A phenylalanine on a strand of the target, a DUF4240 domain-containing protein from Bacillota, lay at the centre of the site addressed by a 69-residue minibinder. All structures were modelled, and every change in binding is a computed estimate of interface quality, not a measurement.

Target: MGAFSIDAENFEWINGSKDDQEDLCLHGKAIAYIGNVKLEYNATVSATALYLLKTLTENHIINTDNQMLPCCGFFYIPNEELNNVVISGCPNGIDWSVIHDGDKVILELEDGTKESVAIEDYRKVVYNFADKVEAFYNSCSPKVLPKEDFDRNGYLAFWNEWHRRRQENSVRLT

Starting design: QRRHRTPEHQKSFAESLAYKEVVRELRKLGGRFTREEAIRRAAEVYAELGLDDPDAARAQAEKVIEWLR

This is the structural model for those sequences.
């Protein structure tokens, strides 16, 4: 299966329910393999999916910003154009670096272990994970959008960024 | 988030709320602010939330400036 895999199970909303129209952040048990190293965490997997989508085109350096498997996400904070979001949460979680190197990404663990993954294989893994998370949202009742404009816009920006990044290399040549 | 009621998570929640409020405040200025004004506004947000930590407020303002530009 290649040098990188990630999956999640036991999806739940913050109150432990399988459906919650007011909770915008999905939790689950994330399980990642980087080479032979297994990383597990009860994470905000909606944030993990967005962070992985970002790494399809951007570098991520361990412990400099978000955790790849974050403990929590409290707020969605939109940019002005509503096409990017910051997910603000606690600093806890499990992290690793993702560094682009030509047609590959290098995944580097805290202990310095590195795994090289072809970008095409990495993208498939990321897409599969993001699609699984999105499918769970779609299987639930429609969310009640936040009433406050800033908070509602944060959730909208989250999906705008997600879908934009999910579609970035789907451009057809004409 | 109710299941994260430890003192560490309560502090993280307050700091996350502060970040959100600083973004909201600086955006009201329409992008017309100096770095010093952003730091002052962040300190005001921290004070309103009971977070008496000027170094953290300054660090928060720097993050927000980077994000907004």
């Amino acid at each position: 299966m290649g040098a990188f895999s990630i999956d999640a199970e036991n999806f739940e909303w913050i109150n432990g329910s399988k459906d919650d129209q007011e909770d915008l952040c999905l939790h689950g048990k994330a399980i990642a393999y980087i080479g032979n190293v297994k990383l597990e965490y009860n994470a905000t997997v909606s944030a993990t999916a967005l962070y992985l989508l970002k790494t399809l085109t951007e570098n991520h350096i361990i412990n400099t910003d978000n955790q790849m498997l974050p403990c929590c996400g409290f707020f969605y904070i939109p940019n002005e154009e509503l096409n990017n979001v910051v997910i603000s949460g606690c600093p806890n979680g499990i992290d690793w670096s993702v560094i682009h190197d030509g047609d590959k990404v290098i995944l580097e663990l805290e202990d310095g272990t590195k795994e090289s993954v072809a970008i095409e294989d990495y993208r498939k893994v990321v897409y599969n994970f993001a699609d699984k998370v999105e499918a769970f949202y779609n299987s639930c009742s429609p969310k009640v959008l936040p009433k406050e404009d800033f908070d509602r816009n944060g959730y909208l920006a989250f999906w705008n960024e997600w879908h934009r990044r999910r579609q970035e290399n789907s451009v057809r040549l004409t | 988030q109710r299941r994260h009621r430890t003192p560490e998570h309560q502090k993280s929640f307050a700091e996350s709320l502060a970040y959100k409020e600083v973004v909201r405040e600086l955006r009201k200025l329409g992008g017309r602010f100096t770095r010093e004004e952003a730091i002052r506004r962040a300190a005001e947000v921290y004070a309103e939330l009971g977070l008496d930590d000027p170094d953290a407020a300054r660090a928060q303002a720097e993050k927000v400036i980077e994000w907004l530009r």

That residue, Phe75, formed a nonpolar surface with the target's Phe74, Ile77, Val86 and Phe150, bordered by the polar Ser88 and Asp151. The binder's first helix ran across this surface, while its N-terminal loop and Trp67, on its third helix, touched the edges.

The first trial combined R3A, in the N-terminal loop, with R24H, in the first helix, and was predicted to be neutral. Ala3 gave up the arginine's salt bridge to the target's Glu12, its hydrogen bond to His27 and its packing against Ile14 and His27. His24 still rested on the target's Phe150. The loop contacts therefore seemed dispensable, at least in this pairing, and the starting sequence remained the working design.

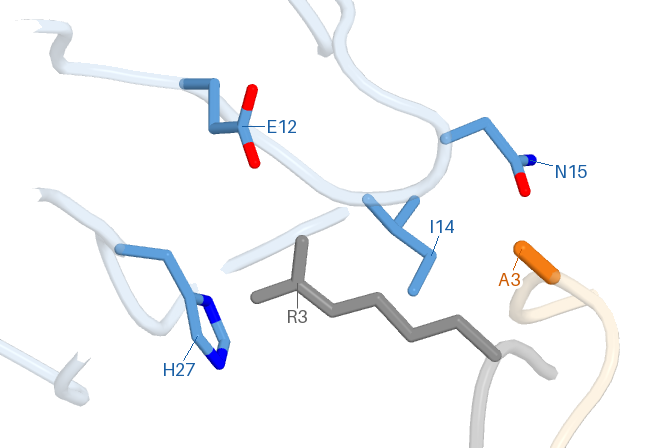
R3A is shown near the target's Glu12, Ile14 and His27, with the old side chain gray, the new one orange and target residues blue. Only one of the repeated predictions is pictured each time, with dashes for its possible hydrogen bonds; the text goes by what most predictions agree on, which may be fewer bonds.

S16L, midway along the first helix, was predicted to be strongly deleterious. Ser16 had fitted against the target's Phe74, Phe75 and Ser88 and hydrogen-bonded to Ser88. With leucine, the model could not place the binder reliably. A bulkier side chain without a hydroxyl probably suited this close, partly polar contact poorly.

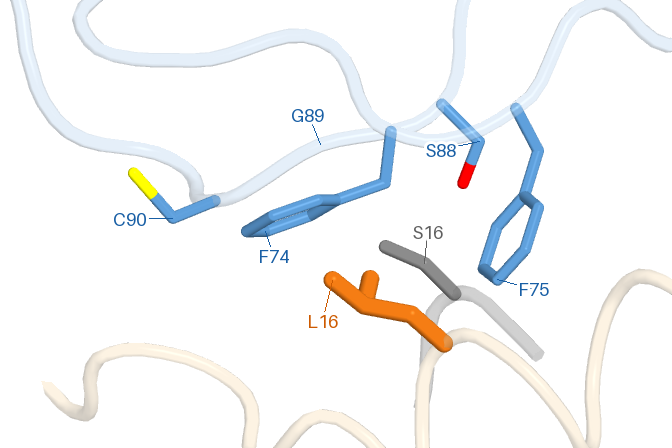
S16L is shown with the target's Phe74, Phe75 and Ser88.

S16I was also predicted to bind more weakly, though the drop was smaller. Isoleucine kept the serine's packing partners and reached the target's Gly89 and Cys90, but it hydrogen-bonded to Ser88 through its backbone only. The binder's Ser12 lost the target's Cys90, and its Arg27 lost the target's Glu80. The added packing apparently did not make up for the missing hydroxyl and the disturbed fit.

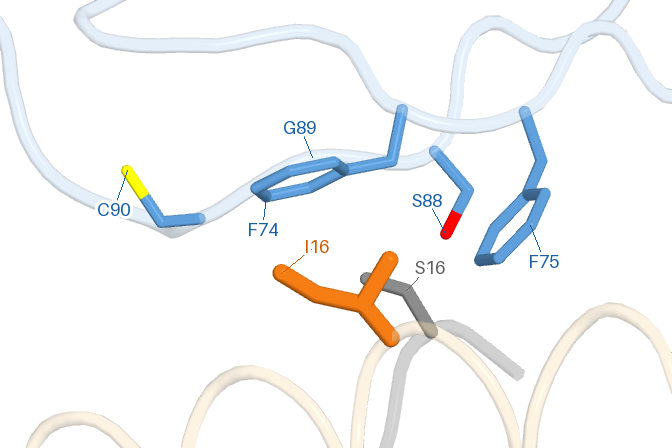
S16I is shown with the target's Phe74, Phe75, Ser88, Gly89 and Cys90.

V23T, further along the same helix, was predicted to be beneficial. Threonine resembles valine in shape, with a hydroxyl replacing one methyl, and it packed against the same target residues, Ile77 and Phe150. The binder's Trp67 gained a hydrogen bond to the backbone of the target's Pro78, so the benefit may have come from a small adjustment nearby. The mutation entered the working design.

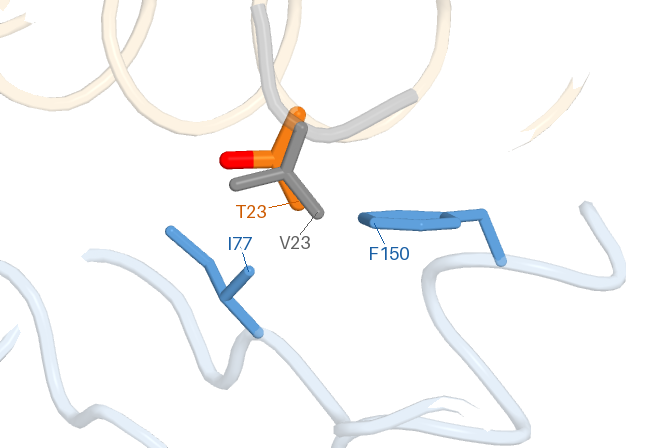
V23T is shown with the target's Ile77 and Phe150.

With S16F and R24L together, the binder was much less likely to bind, by the model. In the working design, Ser16 hydrogen-bonded to the target's Ser88 and the Gly89 backbone, while Arg24 lay on Phe150 and formed a salt bridge with Asp151. Neither new side chain could make such polar interactions, and no dependable binding arrangement emerged. The earlier substitutions cast suspicion on position 16, but the two effects were not separated.

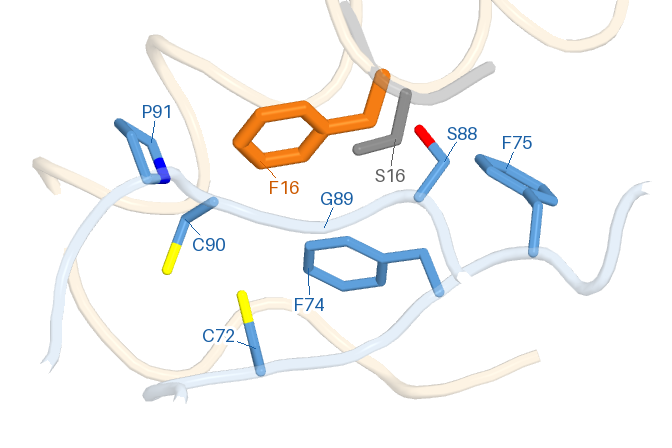
S16F is shown with the target's Phe74, Phe75, Ser88 and neighbouring residues.

L17I, in the first helix, was predicted to be neutral and was not retained. Isoleucine packed against the target's Phe75 as leucine had, although the binder's Ser16 lost its packing against the target's Ser88. Either aliphatic isomer seemed adequate beside this ring.

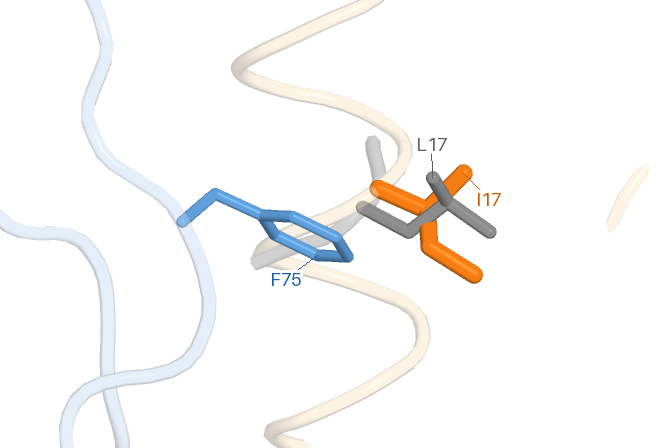
L17I is shown with the target's Phe75.

A variant carrying F13Y in the first helix and R40A in the second was predicted to bind more tightly. Tyr13 preserved the aromatic packing against the target's Phe74 and Phe75, and position 40 had no stable target contact before or after. The binder's His9 lost the target's Phe74, and its Trp67 lost the target's Ile77. These contacts did not explain the gain, and neither mutation could be credited alone. Both were carried forward.

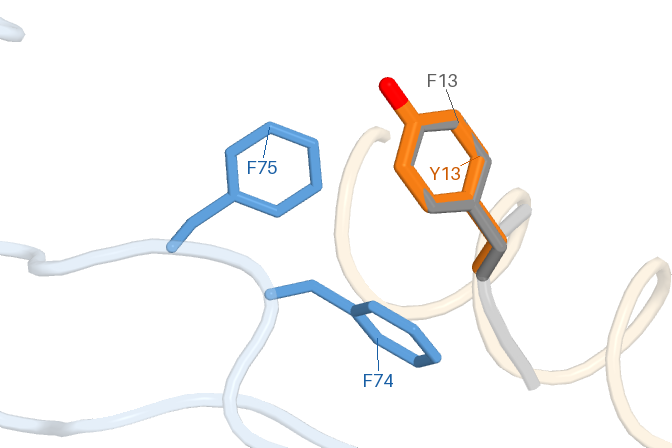
F13Y is shown with the target's Phe74 and Phe75.

L17F was predicted to be strongly deleterious. The new ring still touched the target's Phe75, and no other contact changed to account for the result. Since leucine and isoleucine had both been tolerated, the larger, stiffer side chain may have hindered the seating of the helix.

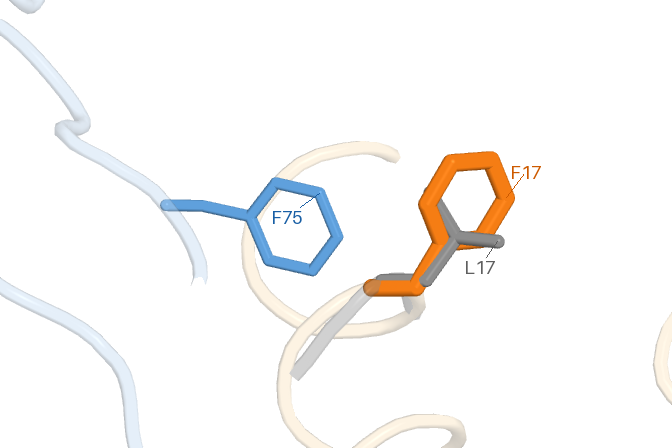
L17F is shown with the target's Phe75.

G30K, in the loop after the first helix, made the binder more likely to bind, by the model. Neither glycine nor lysine held a lasting contact with the target, but the binder's Trp67 regained its packing against the target's Ile77. A change in loop shape or a loose attraction to the target's nearby Glu80 might have helped, though neither was established. Lys30 joined the working design.

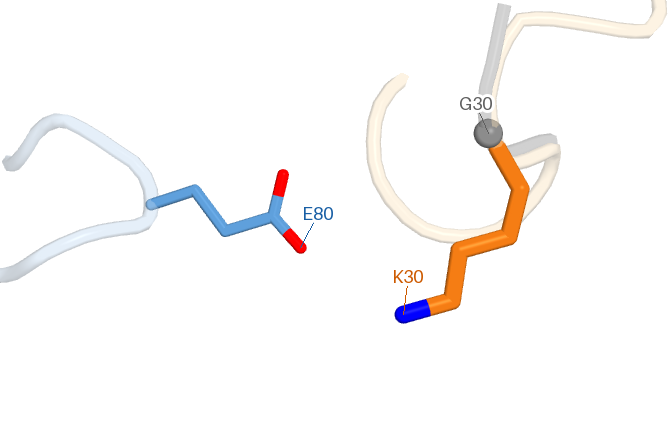
G30K is shown with the target's Glu80.

Y19Q, in the first helix, was predicted to be deleterious. Tyrosine had covered the target's Ile77 and Val86, whereas glutamine kept Ile77, lost Val86 and hydrogen-bonded to Ser88. On the binder, Ser16 gained a backbone hydrogen bond to the target's Ser88, and Trp67 lost its bond to the target's Pro78 backbone. New polar contacts appeared to be a poor exchange for a broad ring over nonpolar side chains.

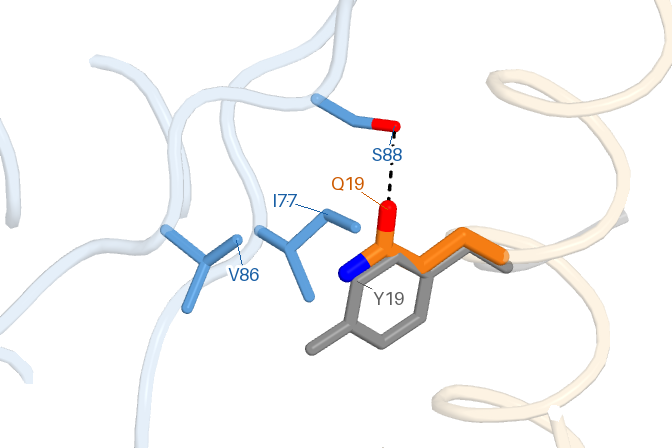
Y19Q is shown with the target's Ile77, Val86 and Ser88.

Predicted binding was essentially unchanged by Y46W, in the second helix. Neither aromatic residue engaged the target, and the mutation was not kept. The binder's Trp67 lost the target's Ile77 with no evident penalty, which cautioned against attributing the earlier G30K gain to that contact.

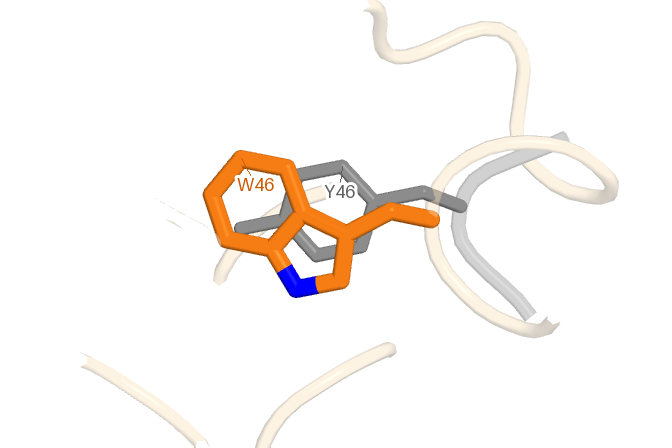
Y46W is shown, with no target residue close enough to be drawn.

The first-helix pair K20I and R27Q was predicted to bind far more weakly. Lys20 had laid its hydrocarbon stem against the target's Phe75, Ile77 and Phe150 and paired its charge with Asp151. Isoleucine kept the packing but not the salt bridge. Arg27 had hydrogen-bonded to the target's Pro78 backbone and packed against Asn79 and Glu80, a loop that glutamine only grazed. Removing two positive charges beside acidic target residues was a plausible cause, although the share of each mutation was unknown.

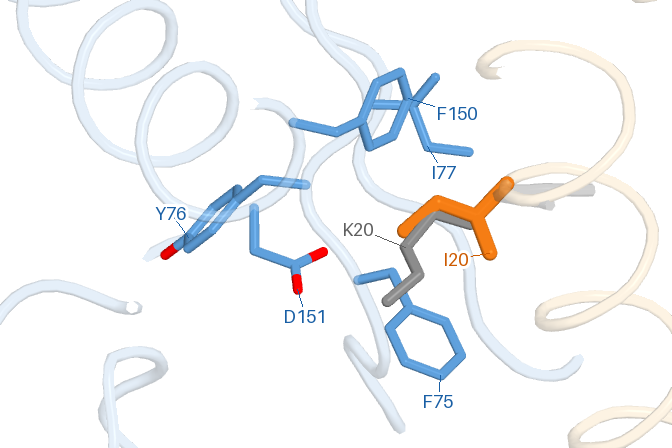
K20I is shown with the target's Phe75, Ile77, Phe150 and Asp151.

F33Y, in the loop between the first two helices, was predicted to be deleterious. Neither residue had a stable target contact, yet the interface shifted. The binder's Arg27 left the target's Pro78 and Asn79, formed a salt bridge and a hydrogen bond with Glu80, and touched Phe150. The binder's Trp67 lost the target's Ile77. The added hydroxyl may have altered the binder's own packing, and the new salt bridge brought no net benefit.

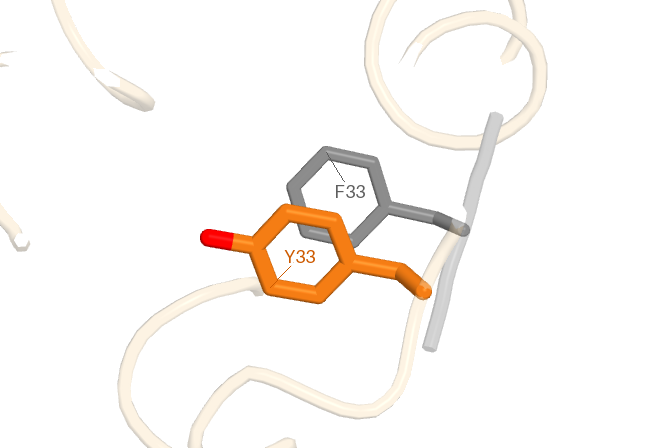
F33Y is shown, with no target residue within drawing range.

I39V, in the second helix, was predicted to be neutral and was set aside. The position made no persistent contact with the target, and removing one methyl group left the interface as it had been.

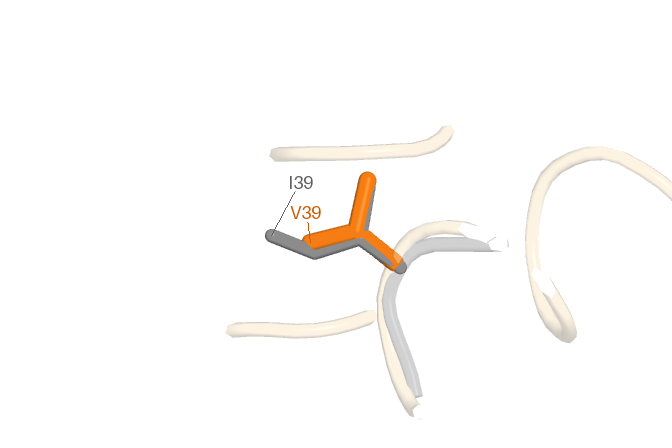
I39V is shown, with no target residue near enough to appear.

S16T left the binder much less likely to bind, by the model. Threonine packed against the target's Phe74, Phe75, Ser88 and Gly89 but made neither of the serine's hydrogen bonds, to Ser88 and the Gly89 backbone. Its extra methyl probably kept the hydroxyl from a suitable position. Because threonine fared worse than isoleucine had on an earlier background, size alone did not explain the series, and serine's exact geometry seemed to matter.

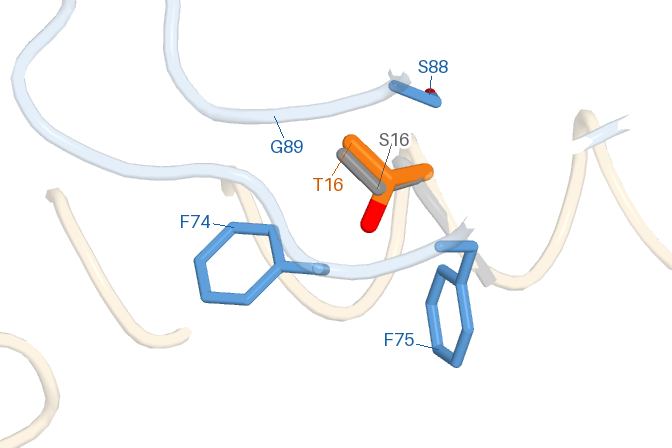
S16T is shown with the target's Phe74, Phe75, Ser88 and Gly89.

Together, S12A and Y19R in the first helix were predicted to be strongly deleterious. Ala12 kept the serine's contact with the target's Cys90. Arg19 abandoned the target's Ile77 and Val86 and hydrogen-bonded to Ser88 and the Gly89 backbone, the partners of the binder's Ser16. Ser16 lost its bond to Ser88, and the binder's Trp67 lost its hold on the target's Pro78. The resemblance to Y19Q suggested that uncovering the nonpolar patch was costly, though a contribution from S12A could not be excluded.

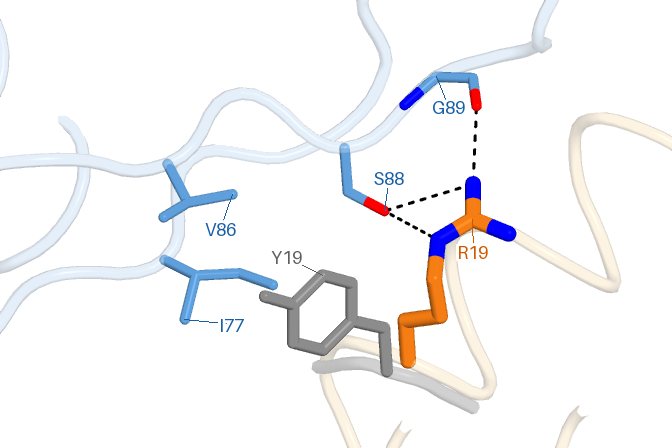
Y19R is shown with the target's Ile77, Val86, Ser88 and Gly89.

R3K combined with R24L was predicted to bind more weakly. Lys3 touched the target's Cys71 in place of the arginine's partners, Ile14 and His27, while Leu24 stayed on Phe150. The binder's Lys20 gained a salt bridge to the target's Glu148 but lost Ile77. Since R3A with R24H had been tolerated, the lost loop contacts were an unconvincing explanation by themselves. The shift at Lys20 may have mattered, but neither mutation was tested alone.

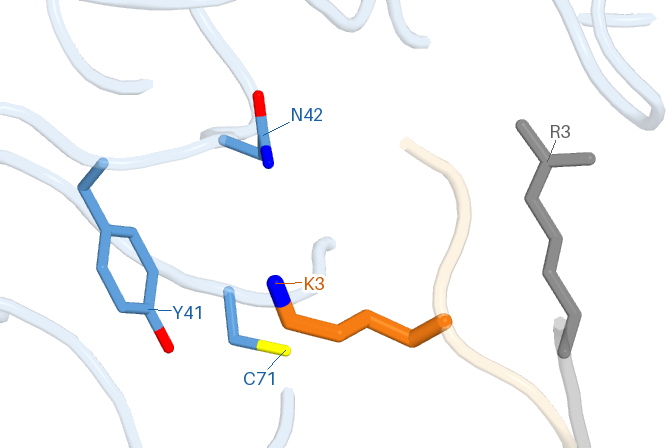
R3K is shown near the target's Tyr41, Asn42 and Cys71, with the old binder laid onto the new pose.

The best design overall carried F13Y, V23T, G30K and R40A. It was predicted to bind far more tightly than the starting design, and its interface was modelled with confidence.

Final design: QRRHRTPEHQKSYAESLAYKEVTRELRKLKGRFTREEAIARAAEVYAELGLDDPDAARAQAEKVIEWLR

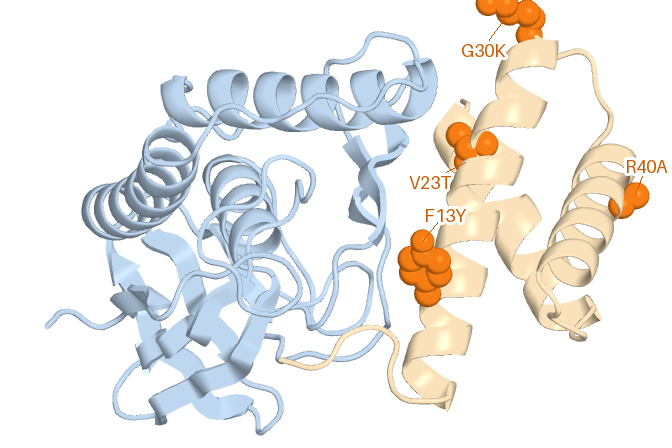
The final complex is shown with the target pale blue, the binder pale orange and the side chains that differ from the start as orange spheres.

For this target, the predictions favored a helix lying closely across the nonpolar surface. On the binder, they favored an aromatic ring at position 13 against the target's Phe74 and Phe75, serine at 16 to hydrogen-bond with Ser88 and Gly89, and leucine or isoleucine at 17 beside Phe75. Tyrosine at 19 covered the target's Ile77 and Val86, and threonine at 23 was preferred to valine against Ile77 and Phe150. The binder's Lys20 and Arg27, tested only as a pair, supplied long, positive side chains near the target's Asp151 and Glu80. Its Trp67, never mutated, spanned the target's Ile77, Pro78 and Val86. Outside the steady contacts, lysine was favored at binder position 30.

The predictions disfavored anything larger than serine at binder position 16, phenylalanine at 17, a flexible polar side chain in place of the ring at 19, the joint loss of the charges at 20 and 27, and tyrosine at 33. New hydrogen bonds or salt bridges did not improve predicted binding when they displaced the existing fit.